# Nanobody Loops Against a Blue Copper Domain

The target was a blue (type 1) copper domain-containing protein from Paraburkholderia, and the sequence used may represent a single domain of it. The site considered here was a surface of strands and adjoining loops, where hydrophobic side chains lay among charged ones. The binder was a nanobody (VHH) of 120 residues.

Target sequence: MSLTLVPSTIPAGPVEFTITNESRALKHEFMILPWSSASTALPYDQKAQQVNEARLGDLQGVEDLNPRETVTARLVLKPGRYIAFCNEPGHYRDAMRATLVVNAVK

Starting nanobody: QVQLQESGGGLVQAGGSLRLSCAASGSLSSLRYVDWDRQAPGKQRELVATILSDGTTFYADSVKGRFTISRDNAKNTVYLQMNSLKPEDTAVYYCNARPLGPGSLRPRYWGQGTQVTVSS

A model of the two together, with the target as the first chain:
């Protein structure tokens, strides 16, 4: 189970994401927020088996991606590091996460 | 719920200027960004300019140096100053926005559009 960003380094500013749930059976999410350290785990609710979204300040996302669904979404990004993840129960810990690097534009 | 209303479109000769306004029914400080998009007949809608809640701006390459996006928080209005207009700038211009805070990545609020026509 994985979340893949192509490309994973982009310039700052508005960007259109094309987000595809390639699973035949599982619902997924695409959640994204600024996160300066990719090595630091997000706050996790062990009982719910999910990232504790209430502990996150600047979370944006596309929820309820059905099997084989493709959606497009606009992000407007400042320079920095971001983490993207799926927050369906268990999926964050099952490696459904990735880092996005956003570089300043000259 | 925020409503957006564009104004300021019209007919202008090439090389001229127009200023578009996007009036919001609520506080601009509640919006993550306000964008200007445009769509010419038979073409895909394209992003023109973005202003974030902190005043940071971004521009499409095709308008950089000619267009300026700005905001007036007291009037809850975002402006697009369009200078050195070209016939290629002819389009319906739309403002759109998303709220701050957790939520959907898709723009949630769209204006009705204002026509800009640039004659040679």
């Amino acid at each position: 189970m994985s979340l893949t960003l192509v490309p994973s380094t982009i310039p700052a500013g508005p960007v259109e994401f094309t987000i595809t749930n390639e699973s035949r059976a599982l619902k997924h999410e695409f959640m994204i927020l600024p996160w300066s350290s990719a090595s630091t785990a997000l706050p996790y609710d062990q009982k719910a088996q999910q990232v504790n979204e209430a502990r996150l300040g600047d979370l944006q996302g596309v929820e309820d991606l059905n099997p084989r669904e493709t959606v497009t979404a606009r992000l407007v990004l400042k320079p920095g590091r971001y983490i993207a993840f799926c927050n369906e129960p268990g999926h964050y810990r099952d490696a459904m996460r990735a880092t996005l690097v956003v570089n300043a534009v000259k | 719920q925020v409503q957006l209303q564009e104004s300021g479109g019209g007919l202008v000769q090439a090389g001229g200027s127009l200023r578009l306004s996007c009036a919001a029914s609520g506080s601009l400080s509640s919006l993550r960004y306000v964008d200007w998009d445009r769509q010419a007949p038979g073409k895909q809608r394209e992003l023109v300019a973005t202003i974030l809640s902190d005043g940071t701006t971004f521009y499409a390459d095709s308008v950089k140096g000619r267009f300026t996006i700005s905001r007036d928080n007291a009037k809850n209005t975002v402006y697009l100053q369009m200078n050195s207009l070209k016939p290629e700038d002819t389009a319906v211009y739309y403002c759109n926005a998303r709220p701050l805070g957790p939520g959907s990545l898709r723009p949630r609020y769209w204006g009705q559009g204002t026509q800009v026509t640039v004659s040679s």

Residues are numbered sequentially along each chain, without an antibody numbering scheme. All structures were modelled, and the effect of each sequence change was inferred from computation rather than measured. Each step made replacements in the best design so far, called the template, and was judged against it.

## The three CDR loops

Step 1 combined F58L in CDR2 with G103Y in CDR3, and the variant was predicted to bind less strongly than the starting nanobody. One loop gave up an aromatic ring while the other gained one in place of a flexible glycine. Neither design could be placed reliably on the target, so no contact could account for the decline.

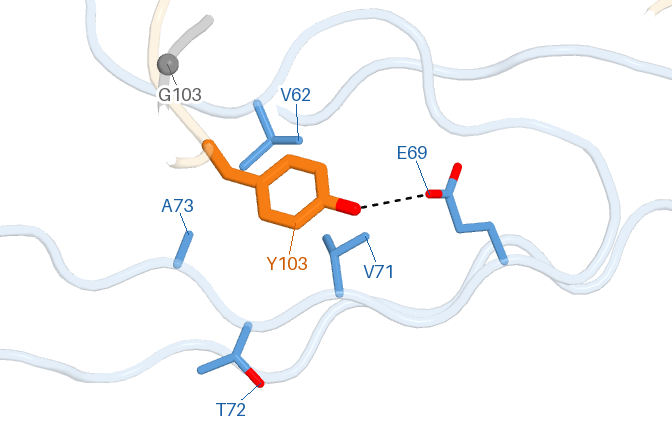
G103Y near target V62, V71 and A73, with the designs superimposed, the old side chain gray, the new one orange and target residues blue. The close-ups each come from a single predicted structure, whose polar contacts are dashed; the text follows the consensus of the predictions, so the two can differ.

In step 2, with R32L in CDR1, F58Y in CDR2, and L105Y and R106G in CDR3, predicted binding held steady. The set removed two positive charges and introduced two tyrosines. The binder's position remained uncertain, and the template was kept.

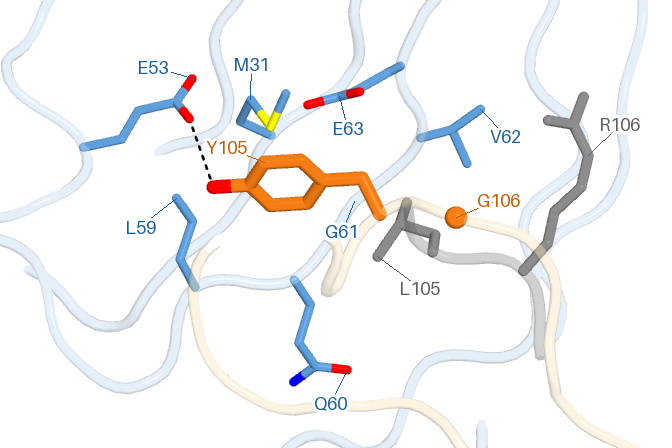
L105Y and R106G near target M31, E53 and L59 to E63, with the designs superimposed.

The R32K and F58E changes of step 3 seemed to hurt predicted binding. Lysine preserved the charge in CDR1, whereas glutamate put an acid in place of a hydrophobic ring in CDR2. Without a dependable model of the complex, neither could be singled out.

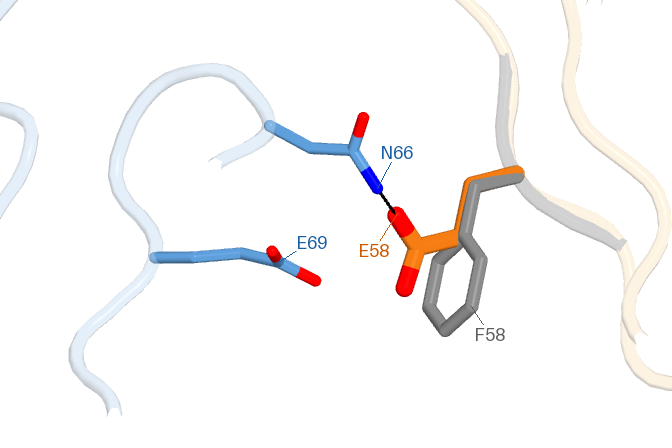
F58E near target N66 and E69, with the designs superimposed.

Step 4 introduced R32L in CDR1 and G101F in CDR3, and the result was a decline in predicted binding. Both replacements added hydrophobic surface, which generally pays only when it can be buried against a matching patch. No settled orientation emerged to show such a match.

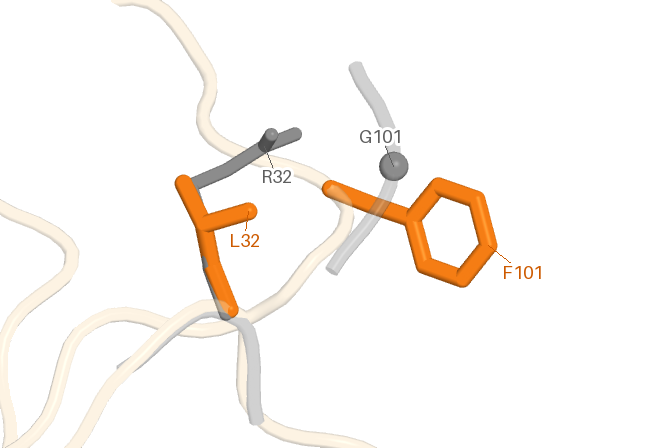
R32L and G101F, with the designs superimposed and no target residue close enough to draw.

With S104L and L105F, neighbours in CDR3, the binder of step 5 was expected to grip the target about the same. The loop became bulkier and more hydrophobic, but its placement was still unresolved, and the pair was not retained.

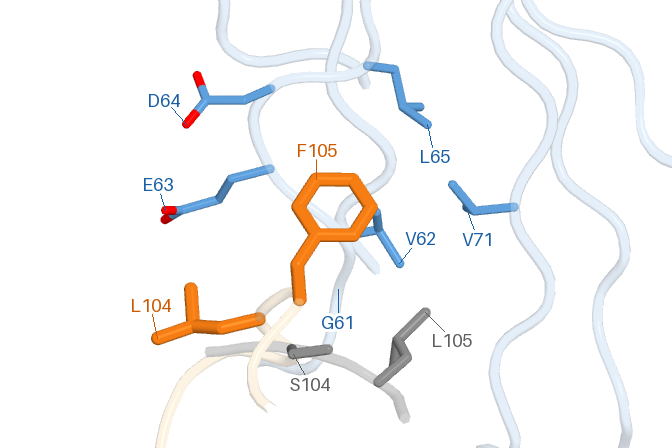
S104L and L105F near target G61 to L65 and V71, with the designs superimposed.

Owing to L52Y in CDR2 and S104A in CDR3, the modelled complex weakened in step 6. The first replacement enlarged an aliphatic side chain into a phenol, and the second removed a small hydroxyl group. The model was too uncertain to supply a structural reason.

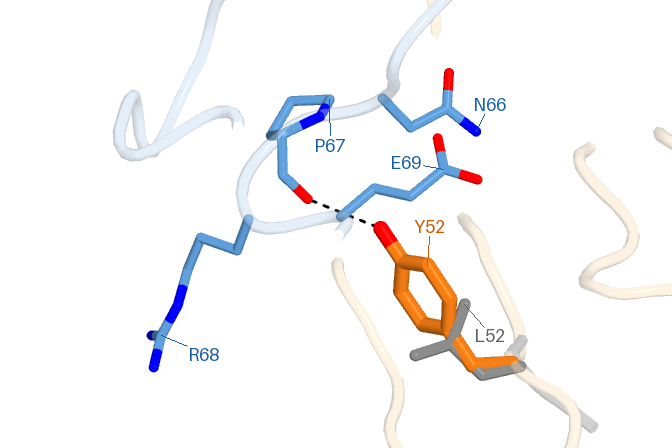
L52Y near target N66 to E69, with the designs superimposed.

The variant of step 7, carrying Y33P in CDR1 and R106S in CDR3, was predicted to bind less strongly. Proline restricts the backbone and lacks an amide hydrogen, so it may have disturbed CDR1, while serine removed a long, charged side chain. No trustworthy contacts were available to test either idea, and the starting nanobody remained the template.

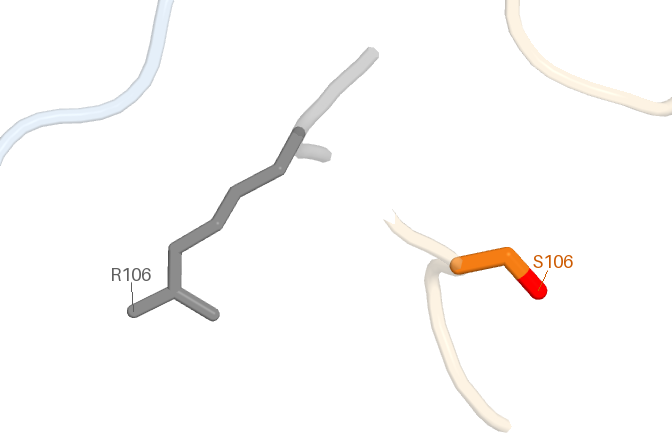
R106S, with the designs superimposed and no target residue close enough to draw.

In step 8, with Y33F in CDR1, F58W in CDR2, and G103R and R108Q in CDR3, predicted binding improved. The binder now took up a well-defined position. Its F33 rested against target R74, and its W58 against target P14, a familiar pairing of an aromatic face with a proline ring. Binder R103 formed salt bridges with target E29 and E53 and lay along M31 and E63, while binder Q108 made no lasting contact.

Arginine plausibly suited position 103 because it could reach an acidic patch to which glycine offered no side chain. Since the replacements arrived together, however, none could be given the credit alone. All four passed into the new template.

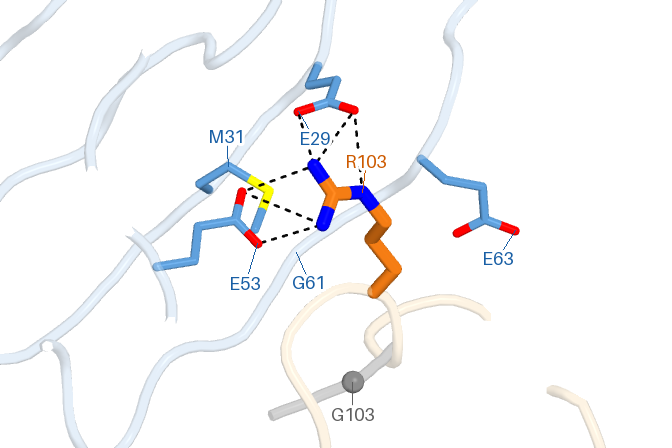
G103R with target E29, M31, E53, G61 and E63.

## CDR3 and the strand around target G61

The P102S and S104D changes of step 9, both in CDR3, seemed to help predicted binding. Binder P102 had leaned on target L59, and both P102 and S104 had made backbone hydrogen bonds with target G61. Afterwards S102 had no persistent contact, and D104 only grazed G61. Binder R103, between them, took over the contact with L59 and the backbone bond to G61, and binder R98 gained a hydrogen bond to target Q60.

Removing the proline may have let the loop settle differently along the strand. The gain came even though binder R32 lost its salt bridge to target D58 and its bond to the L59 backbone, and framework L47 parted from target R74. Both replacements were carried forward.

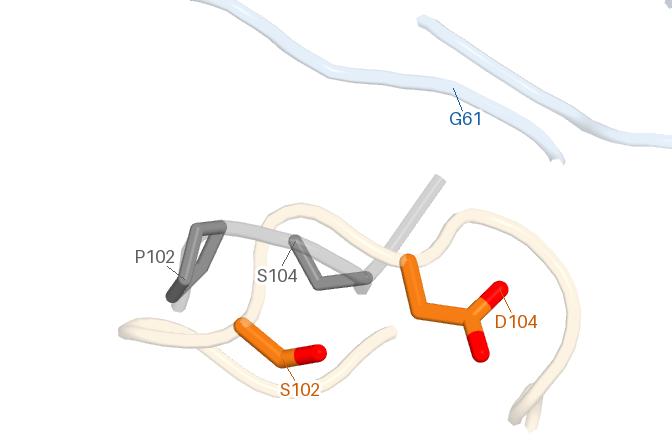
P102S and S104D beside target G61, with the designs superimposed.

## The face spanning target D58 to K78

Step 10 introduced T56I in CDR2 and P107V in CDR3, and what followed was a large improvement in predicted binding. Binder T56 had made no regular contact, and I56 merely brushed target K78. Position 107 stayed clear of the target as either proline or valine. Elsewhere, binder R32 recovered its salt bridge with target D58, and binder L47 returned to target R74.

The new side chains' own contacts did not explain so large a gain. An indirect effect on loop shape was possible, since valine, unlike proline, readily takes part in regular strand hydrogen bonding. This design became the template.

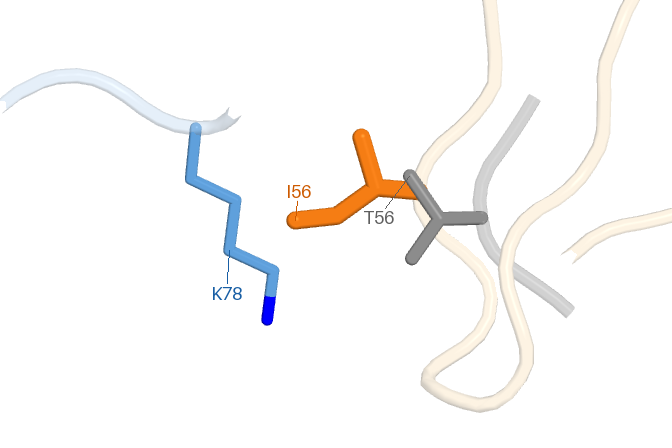
T56I beside target K78.

With R32N in CDR1, L52R in CDR2, and R103L and D104L in CDR3, the binder of step 11 was expected to grip the target far worse. It no longer had a reliable placement. In the template, binder R32 had paired with target D58 and hydrogen-bonded to Q60, and binder R103 had paired with target E53 and E63. Binder L52 had sat against target V76 and K78, while D104 had been peripheral.

The replacements thus removed positive charges facing acids and added one beside a lysine. A poorer charge match was a reasonable explanation, though the individual costs could not be separated. The variant was discarded.

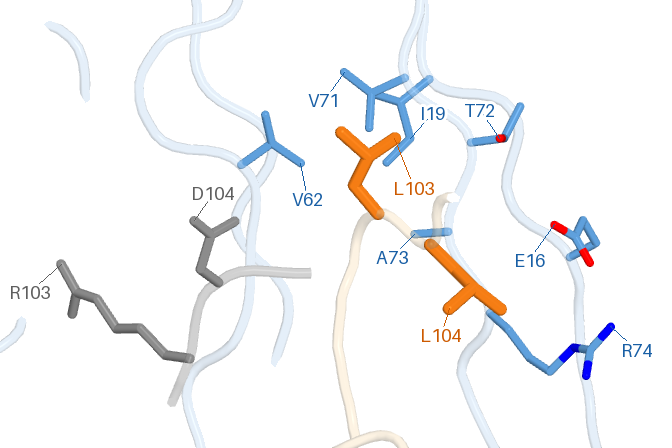
R103L and D104L near target I19, V62 and V71 to R74, with the designs superimposed.

Owing to L52E in CDR2 and L105Y in CDR3, the modelled complex weakened sharply in step 12. Binder L105 had nestled among target Q60, G61, V62, A73 and L75, with a backbone hydrogen bond to G61. Tyrosine kept that bond and added one to the R74 backbone, but its packing was confined to Q60 and L75. Binder E52 lost the leucine's contact with target V76 and only skimmed K78, forming no salt bridge despite the opposite charge.

The binder's D54 also lost its salt bridge to target K78, and its F33 left target R74. New contacts by binder R98, R103 and V107 evidently did not compensate. The leucines appeared to fit this arrangement better, and the template was unchanged.

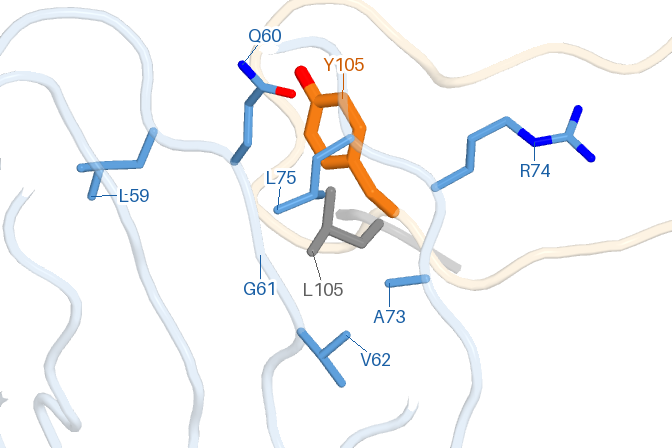
L105Y with target L59 to V62 and A73 to L75.

The variant of step 13, with R32Y and F33M in CDR1, was predicted to bind much less strongly. Binder M33 still touched target R74 and V76, as the phenylalanine had. Binder Y32, however, gave up the arginine's interactions with target D58 and Q60 for only glancing contact with L75 and V76.

The losses extended to binder L47 against target R74, binder D54 with target K78, and binder R98 with target Q60, although binder R106 gained a bond to the target D64 backbone. This spread suggested that the CDR1 pair helped seat the whole face. The replacements were not kept.

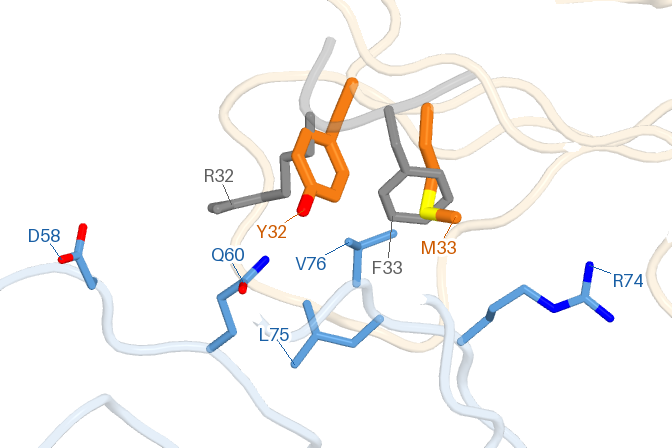
R32Y and F33M with target D58, Q60 and R74 to V76.

In step 14, with V34I in CDR1 and G101D in CDR3, predicted binding was essentially unchanged. Neither position engaged the target consistently before or after, which probably explained the tolerance. Binder R106 gained a hydrogen bond to the target D64 backbone, while binder R32 lost its salt bridge with target D58, suggesting that this bridge alone was not indispensable. The template stayed as it was.

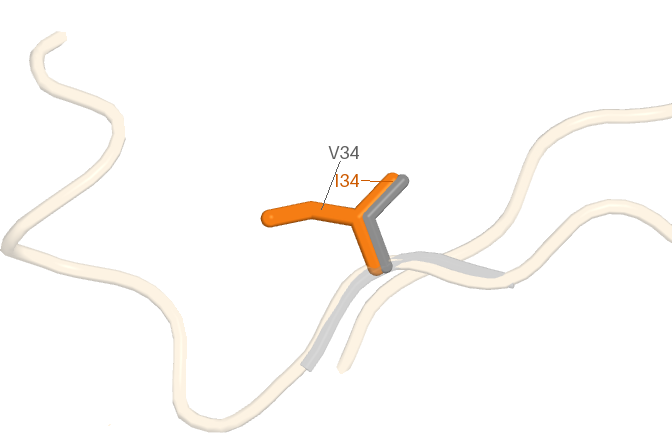
V34I, with no target residue close enough to draw.

The changes of step 15, L52I and D54E in CDR2 with D104W and R106L in CDR3, seemed to hurt predicted binding severely. In the template, binder L52 had contacted target V76 and K78, binder D54 had paired with K78, and binder R106 had lain against target V71. Binder D104 had just reached target G61.

The variant could not be positioned with confidence, so the cause remained open. The CDR2 replacements preserved chemistry but altered branching and reach, while those in CDR3 added a large ring and exchanged two charged residues for hydrophobic ones. None was adopted.

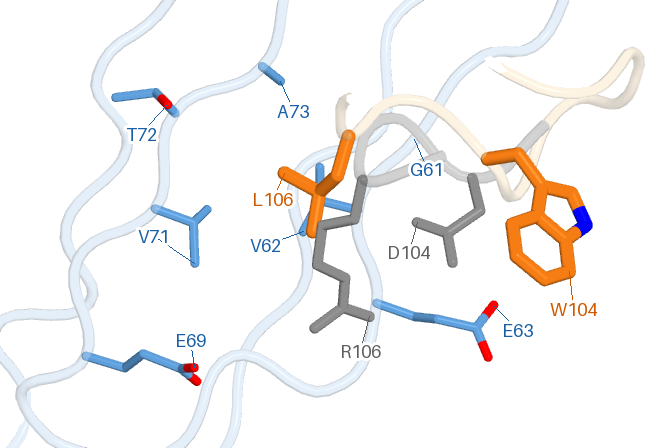
D104W and R106L near target G61 to E63, E69 and V71 to A73, with the designs superimposed.

Step 16 introduced D35N in CDR1, L52F in CDR2, and R98K and L105I in CDR3, and predicted binding declined. Binder F52 and I105 retained the contacts of the leucines they replaced. By contrast, binder N35 lost the aspartate's salt bridge with target R74 and only lightly met R74 and V76. Binder K98 touched target L75 but lacked the arginine's hydrogen bonds to Q60 and the R74 backbone.

Binder F33 also left target R74, while binder L47, I56 and W58 gained contacts with target V76, K78 and G13, respectively. The lost polar interactions were the likeliest cause, since asparagine has no charge and lysine lacks arginine's broad hydrogen-bonding group. The template was retained.

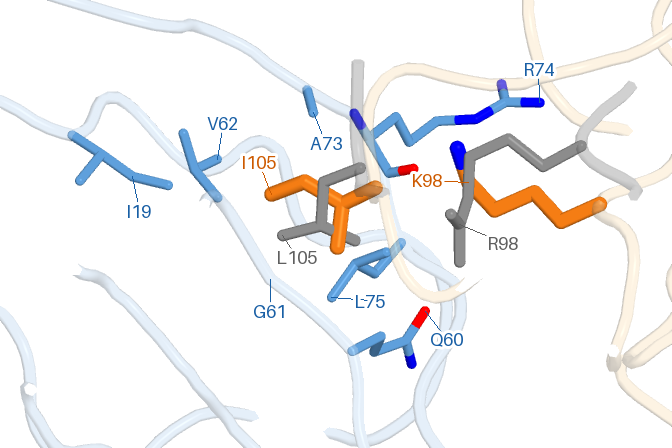
R98K and L105I with target I19, Q60 to V62 and A73 to L75.

## The complete interface

The best design overall was that of step 10, carrying Y33F, T56I, F58W, P102S, G103R, S104D, P107V and R108Q. It was predicted to bind far better than the starting nanobody, and its interface was modelled with confidence.

Final nanobody: QVQLQESGGGLVQAGGSLRLSCAASGSLSSLRFVDWDRQAPGKQRELVATILSDGITWYADSVKGRFTISRDNAKNTVYLQMNSLKPEDTAVYYCNARPLGSRDLRVQYWGQGTQVTVSS

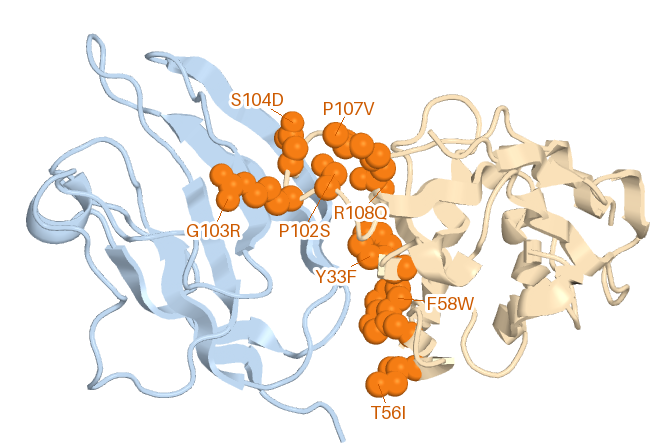
The whole final complex, with the target pale blue, the binder pale orange and the side chains that differ from the start as orange spheres.

The predictions favored a binder that matched the target's acidic and basic regions separately. On the acidic side, binder R103 met target E53 and E63, binder R32 met D58 and Q60, and binder R98 bonded to Q60 and the R74 backbone. On the basic side, binder D35 and framework D37 paired with target R74, and binder D54 with K78.

Around these charges, the predictions favored close nonpolar packing. Binder L105 sat among target V62, A73 and L75, and both it and R103 joined the target G61 backbone by hydrogen bonds. Binder F33 covered target R74 and V76, with binder T50 and L52 also against V76. Binder L47 and W58 met target P14, and binder R106 lay against target V71. Designs fared better in the steps that replaced the CDR3 prolines at 102 and 107, while positions 34 and 101 tolerated the changes tried.

Because the replacements were tested in groups, the cautions apply to combinations. In this interface, the predictions disfavored sets that removed the arginines at binder 32, 98 or 103, neutralized D35, put a charge at 52, or placed bulky residues at 104 or an aromatic ring at 105.